The binder covers a patch of short helices and cysteine-rich loops on its target, a 4Fe-4S ferredoxin iron-sulfur binding domain-containing protein from Nitrososphaera. It is a 120-residue nanobody, numbered sequentially rather than by an antibody scheme. Nothing here is measured in a lab: structures and outcomes alike are computed predictions.

Target sequence: MPIDPNFQANRVATTFENLKVWKNKISNLGIYGTNVAVDFDLCVGDGACIEVCPTNVFDWQGVGADRKALPSRERDCIYCFGCEAVCPKFAIRVSKP

Starting binder: QGQLVESGGGLVQPGGSLRLSCADAGDLIGLYLTAWYRQAPGKERELVARIDSDGTTGYADFVKGRFTISRDNAKSTLYLQMNSLKPEDTAMYYCARFDIYSPHYLNTYWGQGTRVTVSA

Co-folded model of the target and the binder:
């Protein structure tokens, strides 16, 4: 099941390293980022988004099988939507402000 | 520029069907990942369906088996078969082609869109 496109309307935000983390009652890890958002409960650490991003929005967070794509530099996004399109788990949503 | 042109939109009653087409004058359908997006009035654009170069498909959750993405590589055309249409499917539908050349190097191309209206 893909990232909830309405996550900002139905979750509360906390903060991790200057990124918002959006959670509801059923989230384990939550959705990291706002305009470039990665659902860490869906992300499997495939890395396709990191590979395609032309402005290097993402860092790896964690190690090994538990690693996730952290949208550390979401403000650098040029809204090409490539990361959304390539993600095998549909874990990423890009929202142009 | 206007390499991608959508067609097939229109007015349809709930429960009806439409088939959207996206013709690629650049002759690149089948070579790159392609997708259908939609944008309803007052809402942000959202991914509907994708088909990558190897033919692997994916669908947004709201599709729930009602839509099918396909392509004809010889005609360089992308399709979206839309069945069991609902009023909430009303939107402008856009095709996109994601030309991924190498790591960190891609261009995205959008069509102008075709309008789908579902109302009683």
């Amino acid at each position: 099941m893909p990232i909830d496109p309405n996550f900002q309307a139905n979750r509360v935000a906390t903060t991790f390293e200057n990124l918002k983390v959006w959670k509801n009652k059923i989230s384990n890890l939550g959705i990291y980022g706002t305009n470039v958002a990665v659902d860490f409960d869906l992300c499997v650490g495939d890395g396709a988004c990191i590979e395609v991003c032309p402005t290097n929005v993402f860092d790896w967070q964690g190690v090994g099988a538990d690693r996730k794509a952290l949208p550390s530099r979401e403000r650098d996004c040029i809204y090409c939507f490539g990361c959304e399109a390539v993600c095998p788990k549909f874990a990423i949503r890009v929202s142009k402000p | 520029q206007g390499q991608l042109v959508e067609s097939g939109g229109g007015l349809v009653q709930p429960g009806g069907s439409l088939r959207l087409s996206c013709a690629d004058a650049g002759d690149l359908i089948g070579l790159y990942l392609t997708a259908w997006y939609r944008q309803a009035p007052g809402k942000e654009r959202e991914l509907v369906a994708r088909i990558d170069s190897d033919g692997t498909t994916g669908y947004a959750d709201f599709v729930k088996g009602r839509f099918t993405i396909s392509r004809d590589n010889a005609k360089s055309t992308l399709y979206l078969q839309m069945n069991s249409l609902k009023p909430e499917d009303t939107a402008m539908y856009y095709c996109a082609r994601f030309d991924i050349y190498s790591p960190h190097y891609l261009n995205t191309y959008w069509g102008q869109g075709t309008r789908v209206t579902v109302s009683a």

At the outset, the binder's CDR3 loop lies across target E51 to N56 and C80 to A85. Binder L33, in CDR1, and R50, in CDR2, meet the target between A85 and F90. The framework joins in, with Y37, W110, L47 and D61 touching target E84, F81, F90 and P2 respectively, and E44 and R45 reaching target R93. Each candidate is made from, and compared with, the best so far, called the working design.

How would you characterise the effect of H104V, in CDR3? Predicted binding is greatly impaired. The histidine lies against target E51, pairs with it backbone to backbone, and hydrogen-bonds to target N56 and the backbone of C53. With valine, the binder cannot be placed reliably. A short, branched, nonpolar side chain probably cannot serve this polar site, and the swap is dropped.

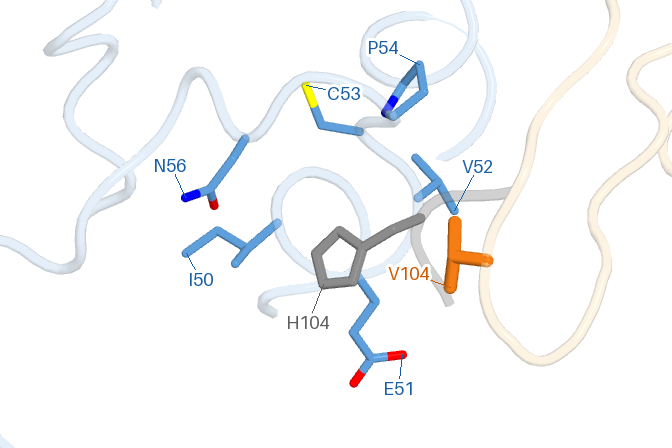
H104V beside target I50 to P54 and N56, with the old side chain gray, the new one orange and target residues blue. Dashes in these pictures mark polar contacts in a single prediction; the text follows the consensus of the predictions, so the two can differ.

Will G30S and L31K, in CDR1, let the binder engage the target more strongly? Yes, it is predicted to. Neither position keeps a steady hold on the target before or after, so the contacts do not explain the gain. Both swaps enter the working design.

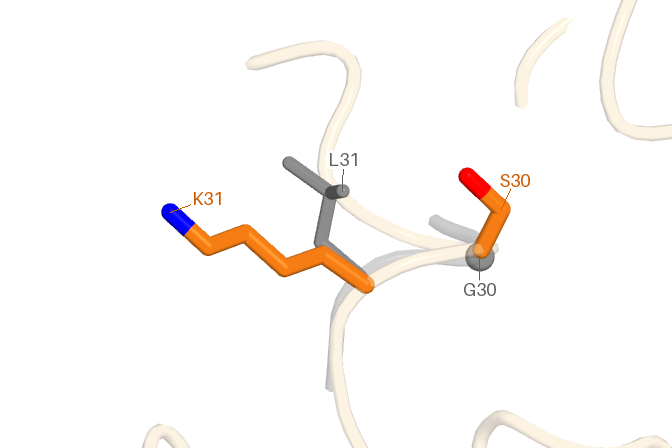
G30S and L31K, with no target residue near enough to draw.

Given Y59L in CDR2 and F98L in CDR3, would the binder hold on more firmly? No, less firmly in the prediction. Binder F98 rests on target F81, G82 and A85, and leucine loses F81. Position 59 only grazes the target either way, while binder D61 gains contact with target M1. The lost aromatic pairing is a plausible cause, though it is not isolated. Neither swap stays.

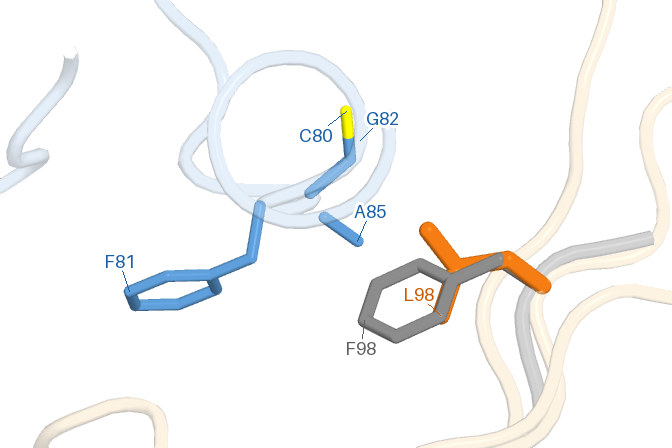
F98L beside target C80, F81, G82 and A85.

What becomes of binding with H104L and T108V, both in CDR3? It is predicted to suffer badly. Leucine keeps the backbone pairing with target E51 but loses the hydrogen bonds to C53 and N56, and binder P103 comes off E51. Valine touches target C80 without threonine's bond to its backbone. Both swaps remove polar groups, which may explain the decline, and both are discarded.

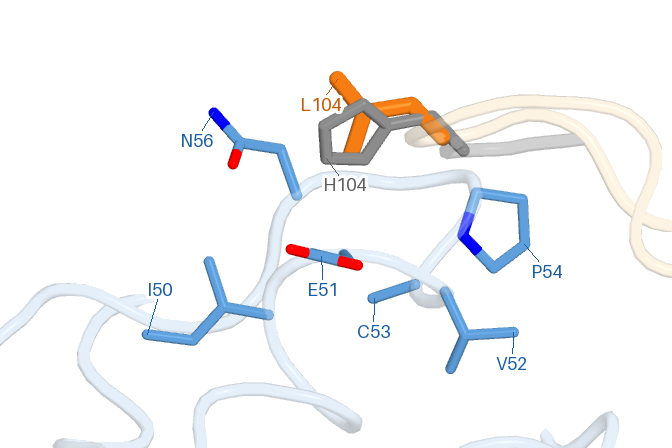
H104L beside target I50 to P54 and N56.

Will the CDR3 swaps Y101L and L106P strengthen engagement? No, it is expected to be much weaker. Binder Y101 has no lasting contact, whereas L106 sits against target V52, P54 and C80. The candidate finds no dependable binding position and is set aside. Proline may both remove that packing and bend the loop.

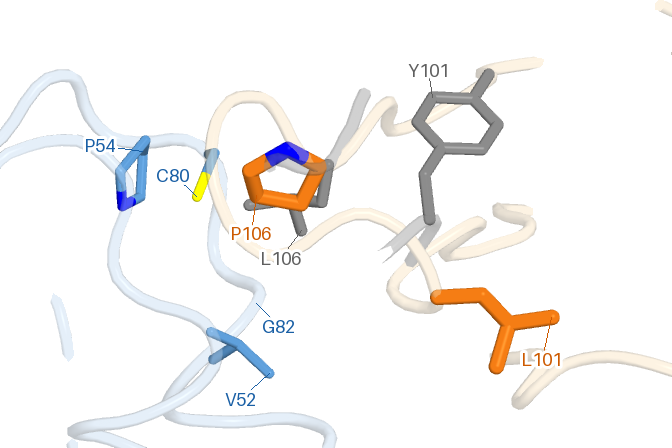
L106P and Y101L with target V52, P54, C80 and G82.

With T108P alone, would the binder grip more firmly? No, the computed grip is far weaker, so threonine stays. Proline touches target C80 but has neither a hydroxyl nor a backbone NH to donate a hydrogen bond. Binder P103 and H104 lose their hold on target E51, while Y105 and L106 pick up target C80 and I78, suggesting that much of CDR3 shifts.

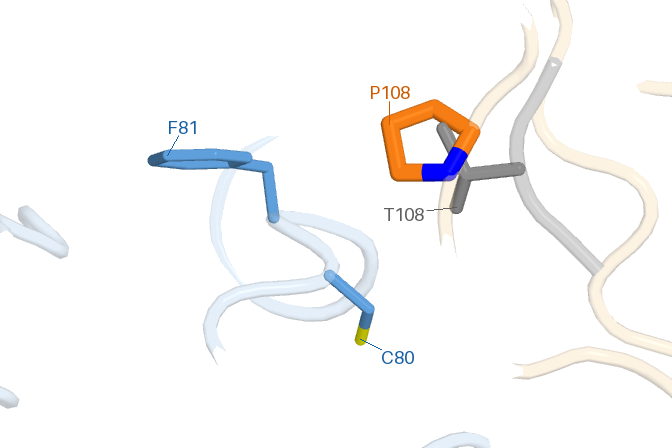
T108P beside target C80 and F81.

How does F98W affect binding? Predicted binding improves. Tryptophan keeps phenylalanine's contacts with target F81, G82 and A85 and adds a hydrogen bond to the backbone of C80, presumably through its ring NH. This apparently outweighs the losses nearby, as binder L106 leaves target P54 and C80, and T108 gives up its own bond to C80. W98 joins the working design.

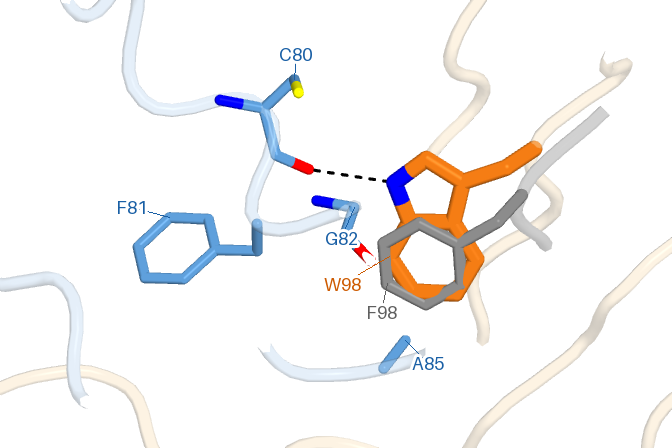
F98W beside target C80, F81, G82 and A85.

Will D52L in CDR2, with H104R and Y105R in CDR3, make the binder engage more strongly? Yes, the modelled binding is stronger. Leucine reaches target V86, a nonpolar partner, where aspartate had no steady contact. R104 keeps the bonds to target E51 and N56 and lies along C53 and N56, though histidine's bonds to the I50 and C53 backbones go. Position 105 loses a faint touch on target V52, and binder L106 moves from V52 to P54. All three swaps are kept, with no way to divide the credit.

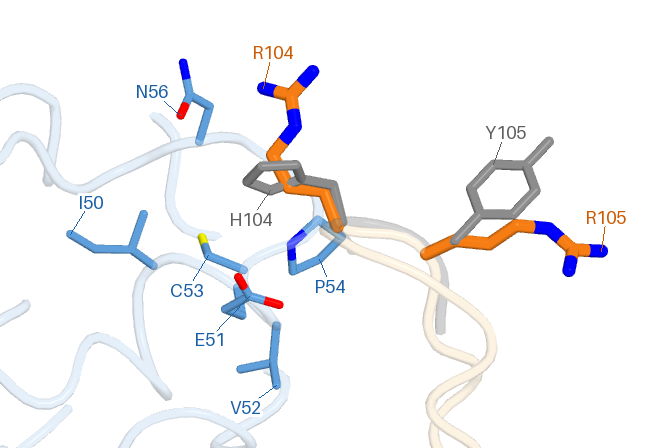
H104R and Y105R with target I50 to P54 and N56.

Would the binder hold more firmly with L28N and Y32H in CDR1, plus Y101L? No, the predicted hold is about as firm as before. None of these positions settles against the target in either form, and the swaps are not kept. That Y101L is tolerated here points to L106P as the likelier trouble in their earlier pairing.

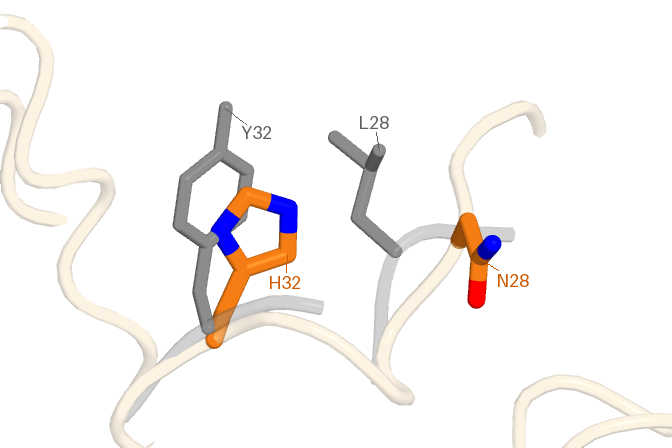
L28N and Y32H, with no target residue within drawing range.

What is the binding outcome of R104M with T108Y? Binding is predicted to be impaired. Methionine retains none of arginine's contacts with target E51, C53 and N56, while tyrosine extends position 108 from target C80 to I78 as well. The added packing seems not to repay the lost polar contacts, and the working design stands.

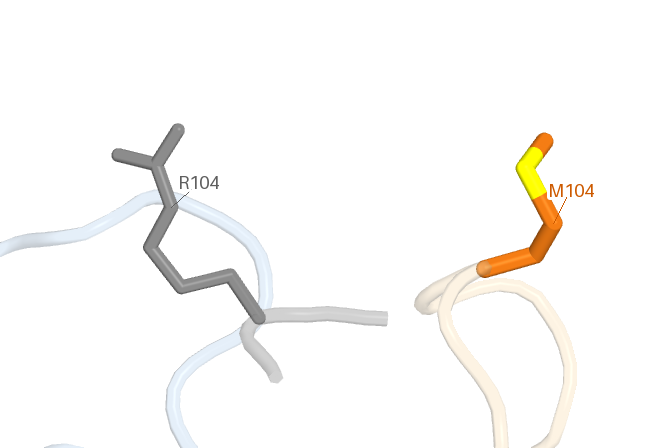
R104M, with the earlier binder laid onto the new pose.

Will R104H, a return to histidine, strengthen engagement? No, it is expected to be about as strong. Histidine keeps the bonds to target E51 and N56 and regains those to the I50 and C53 backbones. R104 stays, but the tie suggests that the earlier three-swap gain owes more to D52L or Y105R than to H104R.

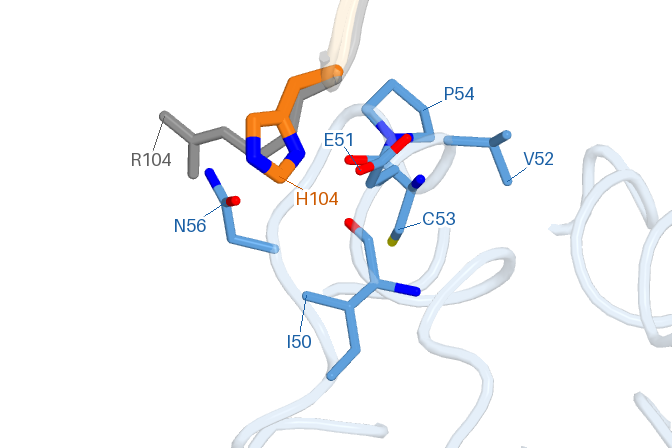
R104H beside target I50 to P54 and N56.

If it carried L33W in CDR1 and G58I in CDR2, would the binder hold on more firmly? No, far less firmly by prediction. Binder L33 fits against target A85 and V86, and G58 just brushes F90. With both enlarged, no trustworthy complex emerges, and the pair is dropped. Crowding at either position could be responsible.

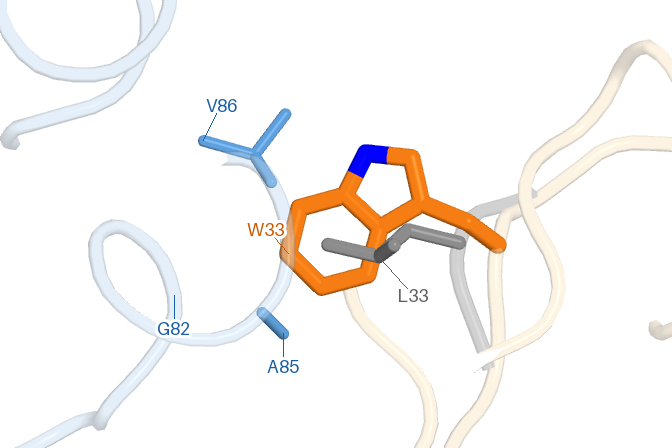
L33W, laid onto the earlier design's pose, beside target G82, A85 and V86.

How does binding respond to T57P in CDR2 and P103R in CDR3? It is essentially unchanged in the prediction. Position 57 has no regular partner in either form. Arginine turns proline's glancing touch on target E51 into close contact and a salt bridge, but an exposed charge pair may earn little when water competes for both partners. Neither swap is adopted.

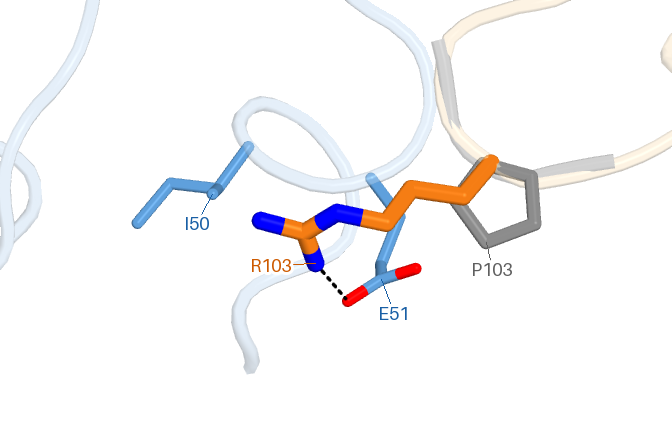
P103R beside target I50 and E51.

Will L33Y, R50Y and the CDR3 swap S102N let the binder engage more strongly? No, computed binding is much weaker. Binder R50 hydrogen-bonds to the backbones of target A85 and C87 and leans on A85 and F90, a role tyrosine is unlikely to fill. L33Y adds bulk by target A85 and V86, while S102 only skims E51. The candidate has no reliable placement to show which loss matters, and it is discarded.

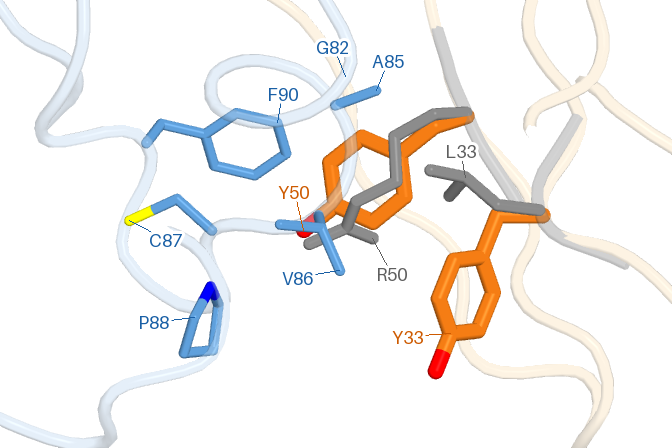
R50Y and L33Y, laid onto the earlier design's pose, with target G82, A85 to P88 and F90.

Would the CDR3 swaps I100L and R104W give a firmer hold? No, the modelled hold is about the same. Leucine keeps isoleucine's contact with target V52 and adds E51. Tryptophan loses target N56 but keeps the backbone pairing with E51, rests against that residue and bonds to the backbone of I50. Gains and losses may cancel, and the working design is unchanged.

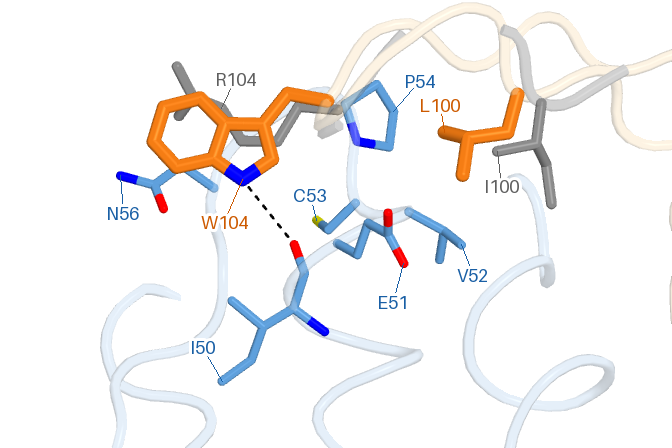
R104W and I100L with target I50 to P54 and N56.

How would you describe binding after G58L, L106T and T108V? It is predicted to be severely impaired. The swaps add bulk near target F90, shorten the side chain resting on P54 and remove a hydroxyl beside C80. No convincing bound arrangement results, so the cause stays open. None is carried forward.

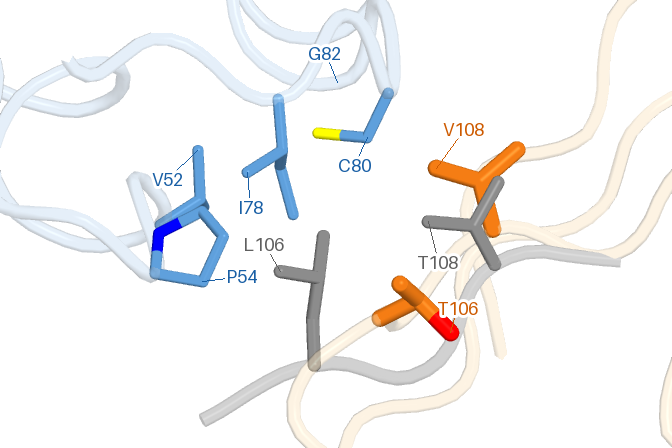
L106T and T108V, laid onto the earlier design's pose, with target V52, P54, I78, C80 and G82.

Will R50K, R104K and T108I bring stronger engagement? No, it is expected to be far weaker. Yet K50 keeps arginine's contacts, K104 still bonds to target E51 and N56, and I108 still touches C80. Binder L52 loses target V86, and L106 slides from P54 to V52, but these small changes do not readily explain so large a fall. The candidate is set aside.

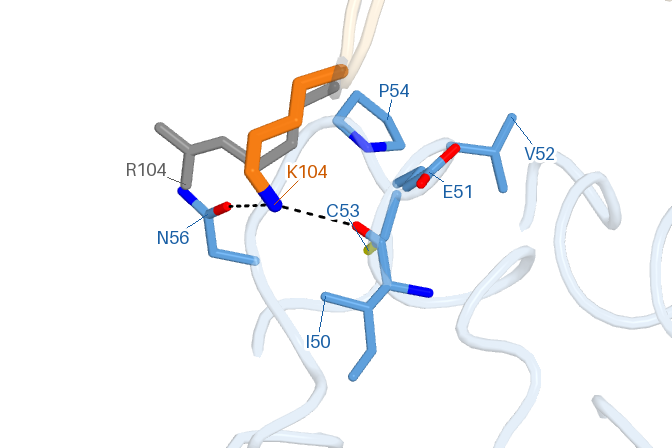
R104K beside target I50 to P54 and N56.

With R50Y and P103N, would the binder hold the target more firmly? No, the predicted hold is far looser, and the swaps are dropped. The binder cannot be positioned with any certainty. Since P103 hardly meets target E51, losing R50's bonds to the target backbone at A85 and C87 is the likelier cause, though replacing proline could also loosen CDR3.

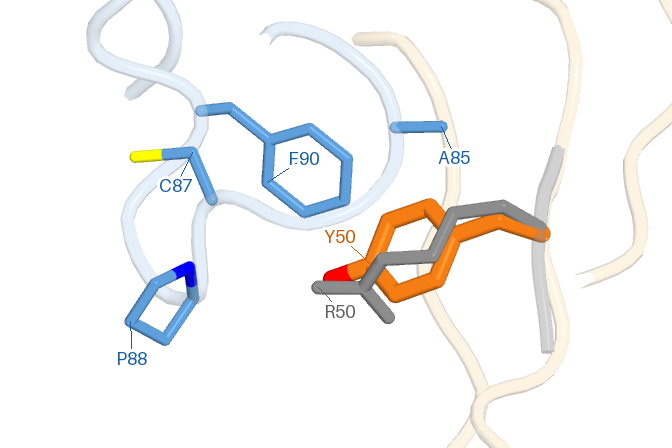
R50Y, laid onto the earlier design's pose, beside target A85, C87, P88 and F90.

What do L52M and R104V do to binding? They sharply impair it in the prediction. Methionine only brushes target A85 and V86, where leucine sat against V86, and valine loses arginine's contacts with target E51, C53 and N56. Valine at 104 has already fared badly alone, making it the main suspect. Neither swap is kept.

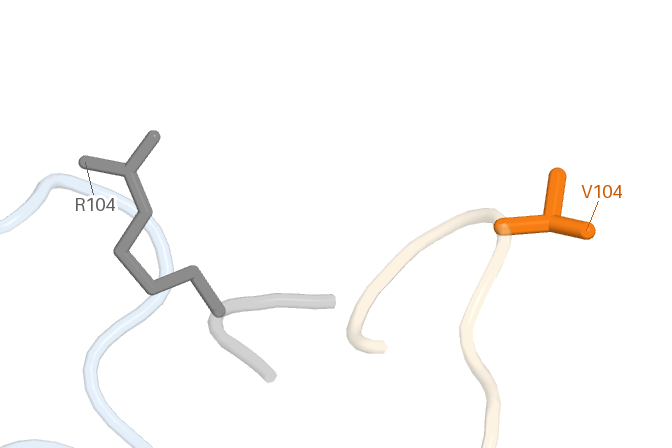
R104V, with the earlier binder laid onto the new pose.

The best design overall carries G30S, L31K, D52L, F98W, H104R and Y105R. It is predicted to bind far better than the starting binder, and its interface is modelled with confidence.

Final binder: QGQLVESGGGLVQPGGSLRLSCADAGDLISKYLTAWYRQAPGKERELVARILSDGTTGYADFVKGRFTISRDNAKSTLYLQMNSLKPEDTAMYYCARWDIYSPRRLNTYWGQGTRVTVSA

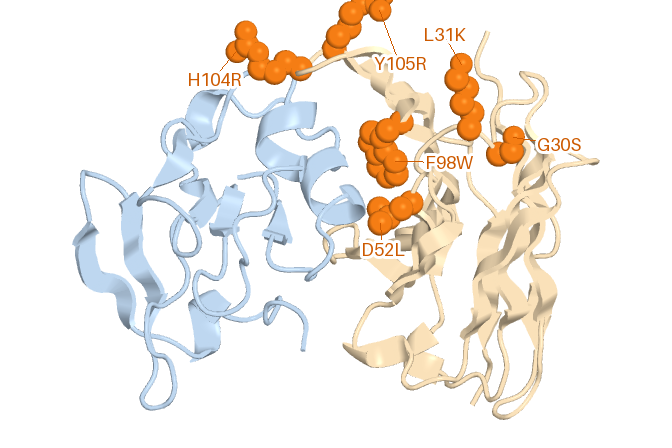
The whole final complex, with the target pale blue, the binder pale orange and side chains that differ from the start as orange spheres.

Against this target, the predictions favor nonpolar packing combined with hydrogen bonds to exposed loop backbone. The clearest case is tryptophan at binder position 98, covering target F81, G82 and A85 while bonding to C80. At 104 they favor histidine or arginine, facing target E51 to N56, with tryptophan tolerated alongside I100L. Arginine looks safest at 50, against target A85, C87 and F90, and threonine at 108, beside C80, although their replacements mostly come with other swaps.

Around these, the favored binder places L33 and L52 by target V86, I100 on V52 and L106 on P54, and keeps framework Y37, W110 and L47 against target E84, F81 and F90. It also carries S30 and K31, for reasons the contacts leave unclear, while an added salt bridge to target E51 brings no evident gain. The predictions argue most directly against valine at 104 and proline at 108. From combined swaps, and so less surely, they also discourage leucine, methionine or lysine at 104, proline or threonine at 106, tyrosine or lysine at 50, and added bulk at 33 or 58.